Fitting a minibinder to a MarR family regulator

How does a small protein hold on to a mostly helical surface where alanines and larger nonpolar side chains lie among charged ones? It has to cover the greasy parts while leaving each charge either water or a partner. That is the problem posed by this site on an EPS-associated transcriptional regulator of the MarR family, from Pseudomonadota.

The target sequence, possibly one domain of the protein: MTGQEIQLRTLKLLEQNPHLSQRELSAELGVSLGKAHYVLKALVNMGWVKLDNFRRSDHKLGYAYLLTAKGIAEKADITVRFLARKQLEYEALREEIEQLKAEVSGVAGKSGRR

The starting binder, 63 residues long: SLEVRKLSYIVIQLGTKLIEMIIGGDYDPDDVKEFKEVLPEAIKKLIKAIKRKKEKKGSNEDN

Folding the sequences together gives this model.
């Protein structure tokens, strides 16, 4: 899983649950707790995510990881670039499958003799 | 193009989040202020990218 893929998945998870703990993030990503901590710290340091102070309605003391406008823009950027890459991979795989299909048909119906 | 697709999606995501904050009514004024600064710049970049794409097509199709 690439660094940008980890960033994208982390941003998606925080967008869905701003109160996600580092332990929960570690479990969701399938990475060590230290790696989850590192990823969160990096996102905060880059200004993509911010820690919310505890002035909201004041129901709880705790941390919320909120996506900043920069974080939303960066998440969108990564999403579109990943989609474009996946589309290219899909087309390449589709072509490979068609070539293999033709080889199998060629063996059975063309001139697989040699 | 990828640039236009990317910028379009960025503008949509920023705008959607801003609308959600305003309609929801429970928002931090500093967050709304940040979106009001960032969203217009993203829109300007998108418009510029669209114009650049149209200029390239014009050069390729007619002279």
């Amino acid at each position: 899983m690439t660094g940008q893929e980890i960033q994208l998945r982390t941003l998606k998870l925080l967008e869905q649950n701003p109160h996600l703990s580092q332990r929960e993030l570690s479990a969701e990503l399938g990475v060590s707790l230290g790696k989850a901590h590192y990823v969160l710290k990096a996102l905060v340091n880059m200004g993509w995510v911010k820690l919310d102070n505890f002035r909201r309605s004041d129901h709880k003391l705790g941390y919320a990881y909120l996506l900043t406008a920069k974080g939303i823009a960066e998440k969108a950027d990564i999403t579109v670039r990943f989609l474009a890459r996946k589309q290219l991979e899909y087309e390449a795989l589709r072509e490979e499958i068609e070539q293999l299909k033709a080889e199998v048909s060629g063996v059975a119906g063309k001139s697989g003799r040699r | 193009s990828l640039e236009v697709r990317k910028l379009s999606y960025i503008v949509i995501q920023l705008g959607t989040k801003l609308i959600e904050m305003i309609i929801g009514g429970d928002y931090d004024p500093d967050d709304v202020k940040e979106f009001k600064e960032v969203l217009p710049e993203a829109i300007k970049k998108l418009i510029k990218a669209i114009k650049r794409k149209k200029e390239k097509k014009g050069s390729n199709e007619d002279n």

All structures and outcomes are computed, not measured, with each effect found by comparing the scores of predicted interfaces.

At the start, the binder's first helix lies along target residues A69 to Q87, and its second meets target K50, T68, A69 and I72. Each candidate makes substitutions in the reference, the best binder so far, and is compared with it.

What does K6->Y do in the first helix? It ranks worse. The binder's lysine rests against target D77 and V80, offering a flexible carbon chain with a positive tip. A rigid ring may suit that spot less well, but the candidate has no reliable pose to confirm this.

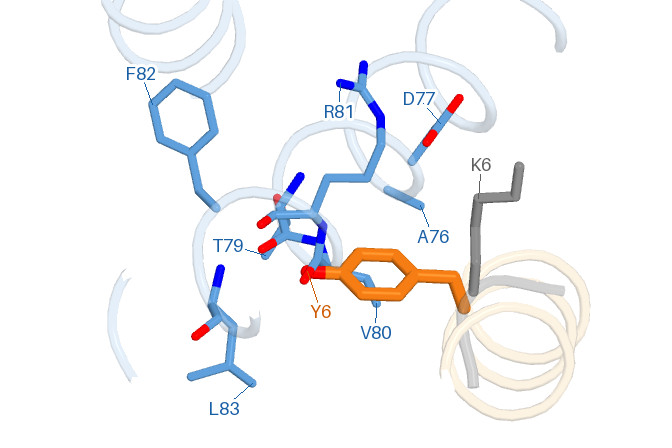
K6->Y laid onto the earlier pose near target D77, V80 and R81, with the old side chain gray, the new one orange and target residues blue. These views use one predicted model apiece and draw its polar contacts as dashes; the discussion ignores those that don't recur across predictions.

How does L14->Q fare, further along that helix? Predicted binding is greatly reduced. The leucine sits against target A69 and I72, whereas the glutamine variant cannot be placed with confidence. A polar amide is probably a poor match for these two hydrocarbon side chains.

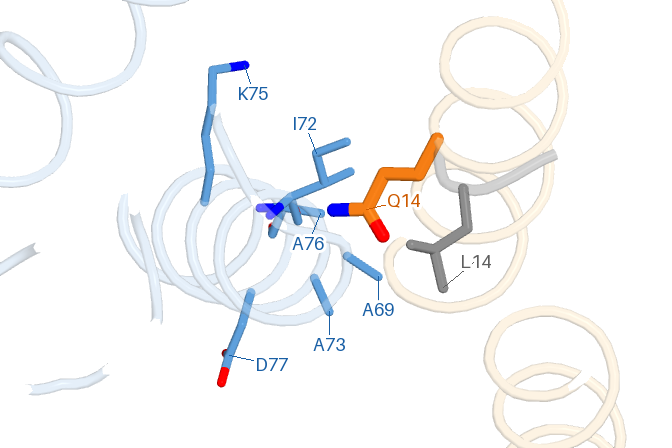
L14->Q overlaid on the earlier pose, with target A69, I72 and A73.

What about L2->I, near the binder's amino terminus? This candidate is inferior by the score. Leucine only grazes target V80 and A84. Isoleucine settles against V80, but binder Q13 loses its contact with target A76, so a local gain may carry a cost further along the helix.

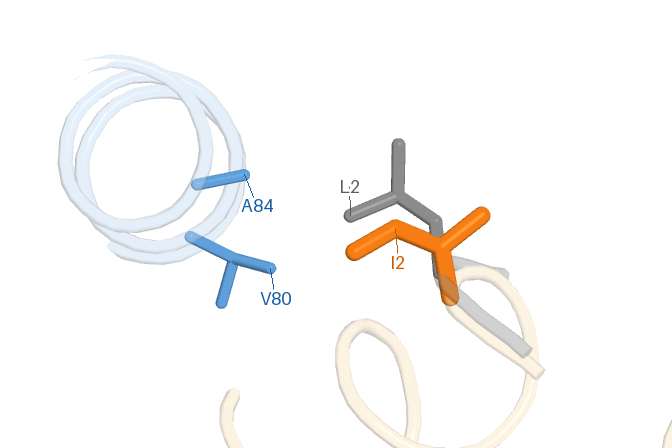
L2->I beside target V80 and A84.

What comes of L14->V + K17->F? The pair ranks far worse, and its pose is uncertain. In the reference, both first-helix residues touch target I72, and the leucine also covers target A69. Valine may be too short or phenylalanine too bulky, but their effects cannot be separated.

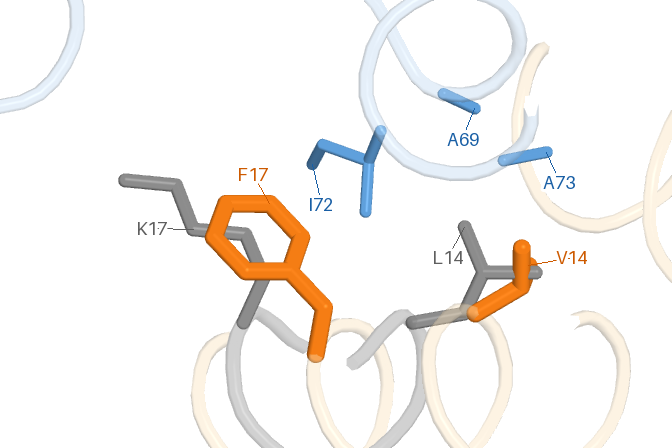
L14->V + K17->F with target A69, I72 and A73.

Where does K6->E + E34->D rank, with a substitution in each helix? It ranks worse. Binder position 6 keeps target V80 but loses D77, plausibly because the two acids repel. Binder E34 lies against target T68 and A69 and hydrogen-bonds to the A69 backbone, while the shorter aspartate hardly reaches A69. Either loss could matter.

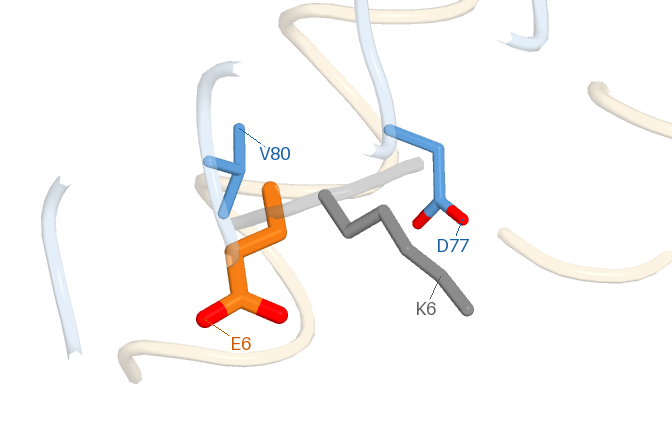
K6->E with target D77 and V80.

And E34->T on its own? Predicted binding falls sharply, and no dependable pose emerges. Threonine is short, branched and uncharged, so it probably cannot reproduce the glutamate's hydrogen bond to the backbone of target A69.

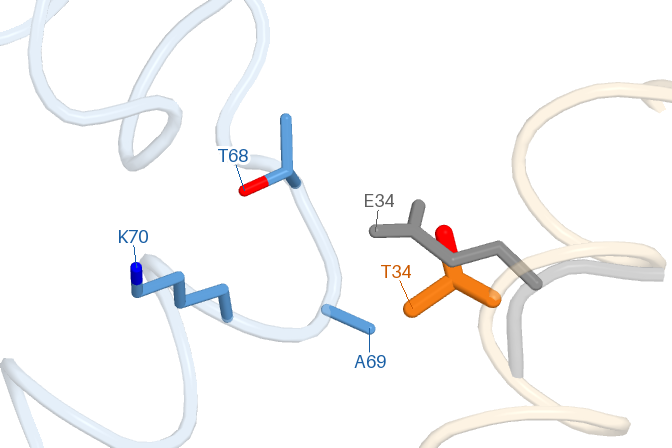
E34->T laid onto the earlier pose near target T68, A69 and K70.

What is the effect of Y9->I + E34->D? The candidate is far inferior by the score, with no trustworthy placement. Binder Y9, in the first helix, spreads across target A76, T79 and V80, an area isoleucine may be unable to cover. The shortened acid at binder position 34 could also contribute.

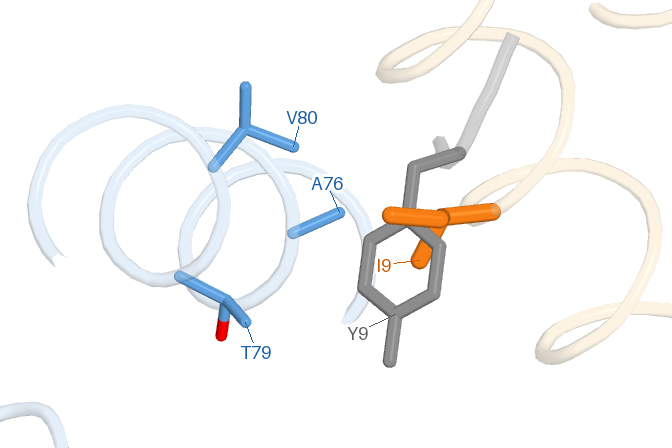
Y9->I with target A76, T79 and V80.

How does Y9->K compare with the reference? It ranks far worse, and its position on the target is unresolved. A slender, charged side chain replaces the broad ring over target A76, T79 and V80, which suggests that this largely nonpolar patch prefers an aromatic cover.

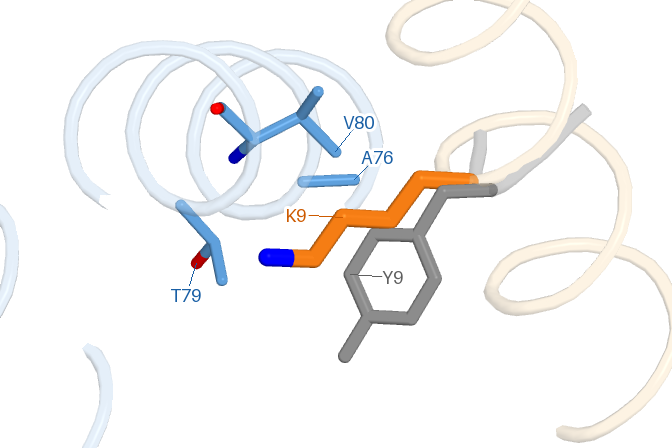
Y9->K overlaid on the earlier pose at target A76, T79 and V80.

What happens with F35->E in the second helix? Predicted binding is much reduced. The phenylalanine shares target A69 and I72 with binder L14. The variant gives no reliable contacts to inspect, but stripping water from a carboxylate against that greasy surface is likely to be costly.

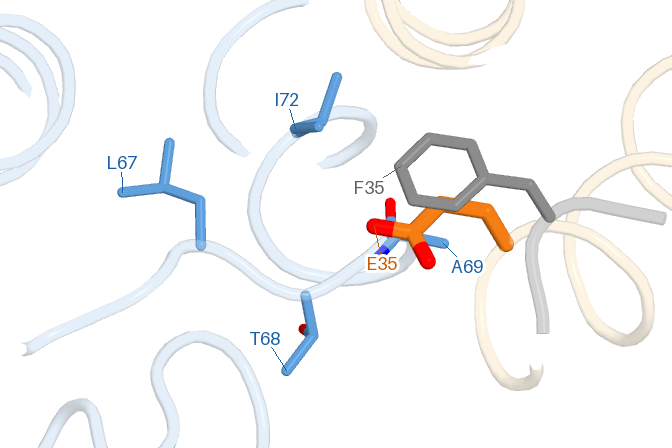
F35->E laid onto the earlier pose beside target L67, T68, A69 and I72.

What does K6->R bring? It ranks far better and becomes the reference. Lysine simply lies against target D77 and V80, whereas arginine forms a salt bridge with D77, keeps V80 and also touches target R81, despite their like charges. The wider contact may matter as much as the charge pairing, or more.

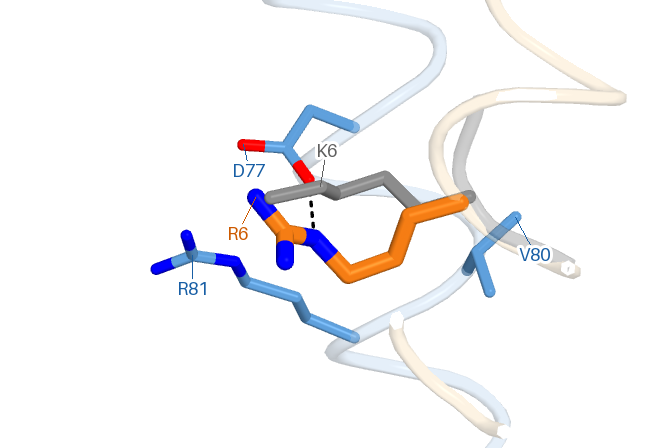
K6->R with target D77, V80 and R81.

How does R6->Q + I10->G turn out? It is far inferior by the score, and the binder shifts. Glutamine touches target T79 instead of the arginine's partners. The first-helix isoleucine covers target A73, A76 and D77, while glycine only brushes target I72 and A76. Binder Y9 loses its whole patch, and new contacts from binder L2, E3 and Q13, to target L83, V80 and E15 respectively, do not compensate. Glycine removes bulk and may loosen the helix, though neither substitution is tested alone.

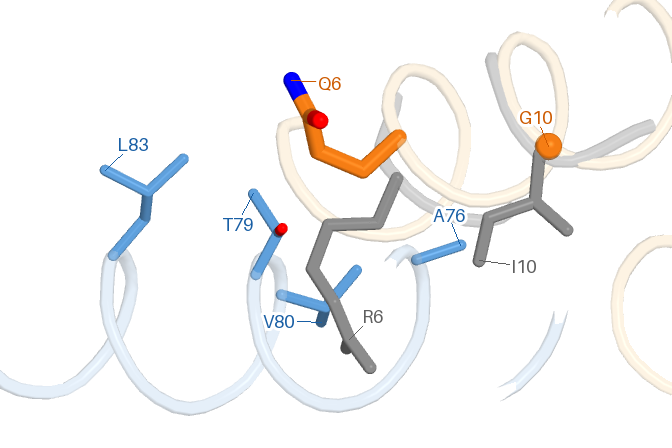
R6->Q + I10->G, with the old binder laid onto the new pose near target A76, T79, V80 and L83.

What about R6->I? Predicted binding is essentially unchanged, and the reference keeps arginine. Isoleucine touches the same target residues, D77, V80 and R81, without a salt bridge, while binder I10, Q13 and L14 lose touch with target D77, A76 and A73 respectively. The bridge therefore looks dispensable, and packing that extends to target R81 may be the shared advantage.

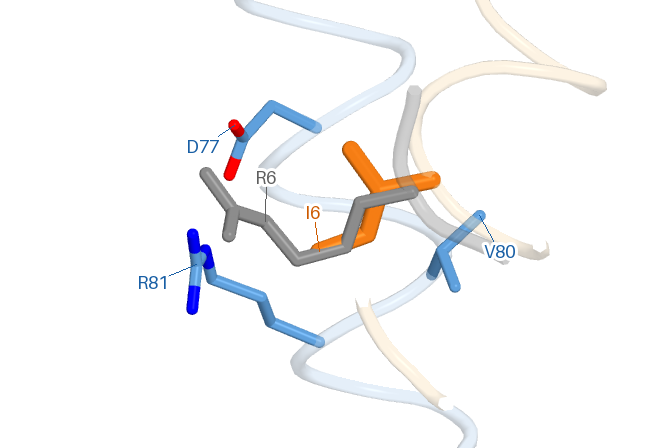
R6->I beside target D77, V80 and R81.

Where does R5->M, one residue earlier, stand? It ranks worse. In the current reference this arginine only skims target V80, L83 and Q87, and methionine makes firmer contact with V80. The contacts do not explain the decline.

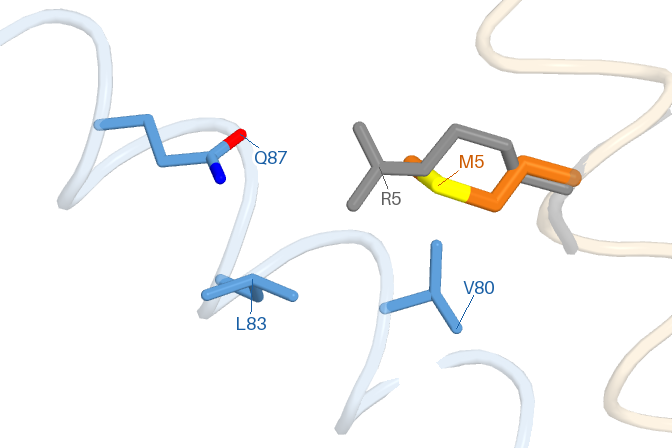
R5->M with target V80, L83 and Q87.

What follows from R6->Y + E34->L? Predicted binding drops steeply, leaving no credible pose. Tyrosine cannot form the salt bridge to target D77, and a leucine side chain cannot hydrogen-bond to the backbone of target A69. Earlier single substitutions at these positions make both changes plausible causes.

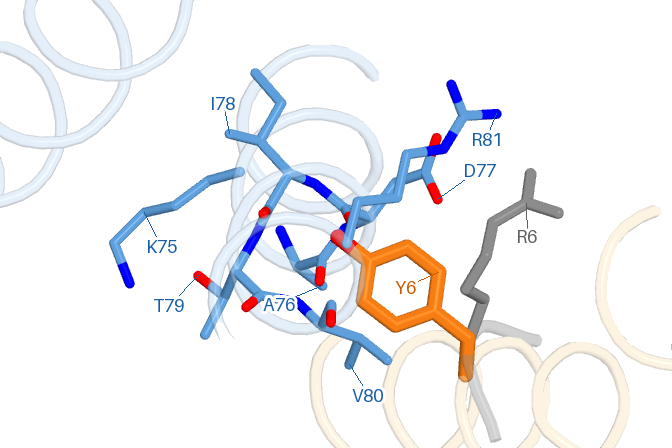
R6->Y overlaid on the earlier pose near target D77, V80 and R81.

How does D31->Y + V38->L do in the second helix? Predicted binding is improved, and both substitutions enter the reference. The aspartate's salt bridge with target K50 gives way to a tyrosine that lies against target L66 and T68 and hydrogen-bonds to the backbone of target L67. Binder E34 takes over the bridge to K50, giving up its packing against target A69 but keeping the hydrogen bond. Leucine touches A69, as valine does. The tyrosine changes the contacts more visibly, but the gain belongs to the pair.

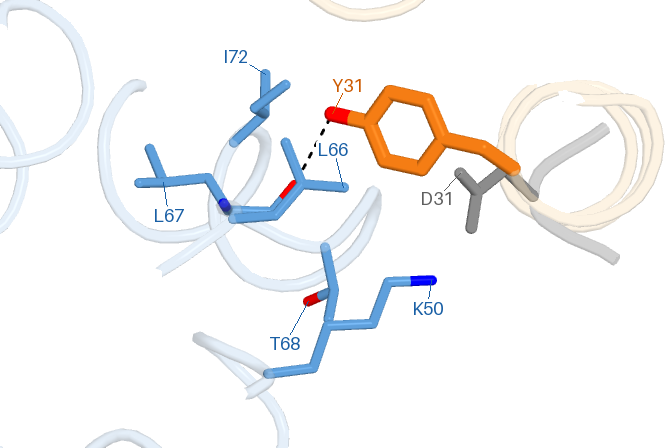
D31->Y with target K50, L66, L67 and T68.

And Y31->L? It ranks far worse and cannot be positioned reliably. Leucine lacks both the flat ring that meets target L66 and T68 and a hydroxyl to offer the backbone of target L67, so nonpolar character alone appears insufficient here.

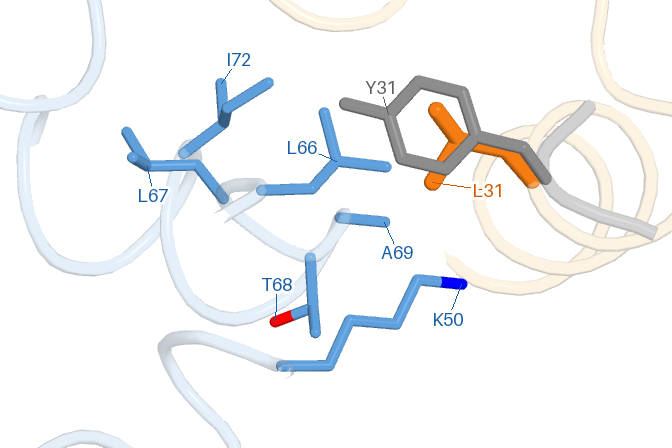
Y31->L laid onto the earlier pose near target K50, L66, L67 and T68.

Which design is best overall? It carries K6->R + D31->Y + V38->L, ranks far better than the start and has a confidently predicted interface.

Its sequence: SLEVRRLSYIVIQLGTKLIEMIIGGDYDPDYVKEFKELLPEAIKKLIKAIKRKKEKKGSNEDN

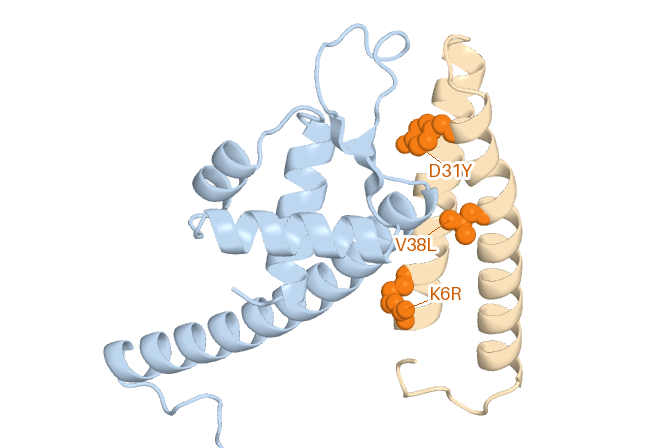
The final complex, with the target pale blue, the binder pale orange and the side chains changed from the start as orange spheres.

What, then, does this target want from a binder? The predictions favor a nonpolar core, with binder L14 and F35 over target A69 and I72, an aromatic residue at position 9 across target A76, T79 and V80, and probably the bulk of I10 beside it. At binder position 6 they favor a side chain that packs against target D77, V80 and R81, with arginine and isoleucine doing about equally well. On the second helix they favor Y31 together with L38, and a glutamate at 34, long enough to reach both target K50 and the A69 backbone. They disfavor polar or charged replacements at binder positions 9, 14 and 35, tyrosine at 6, shorter side chains at 34 and leucine at 31. Even at the rim, the extra packing from isoleucine at 2 or methionine at 5 comes with reduced predicted binding.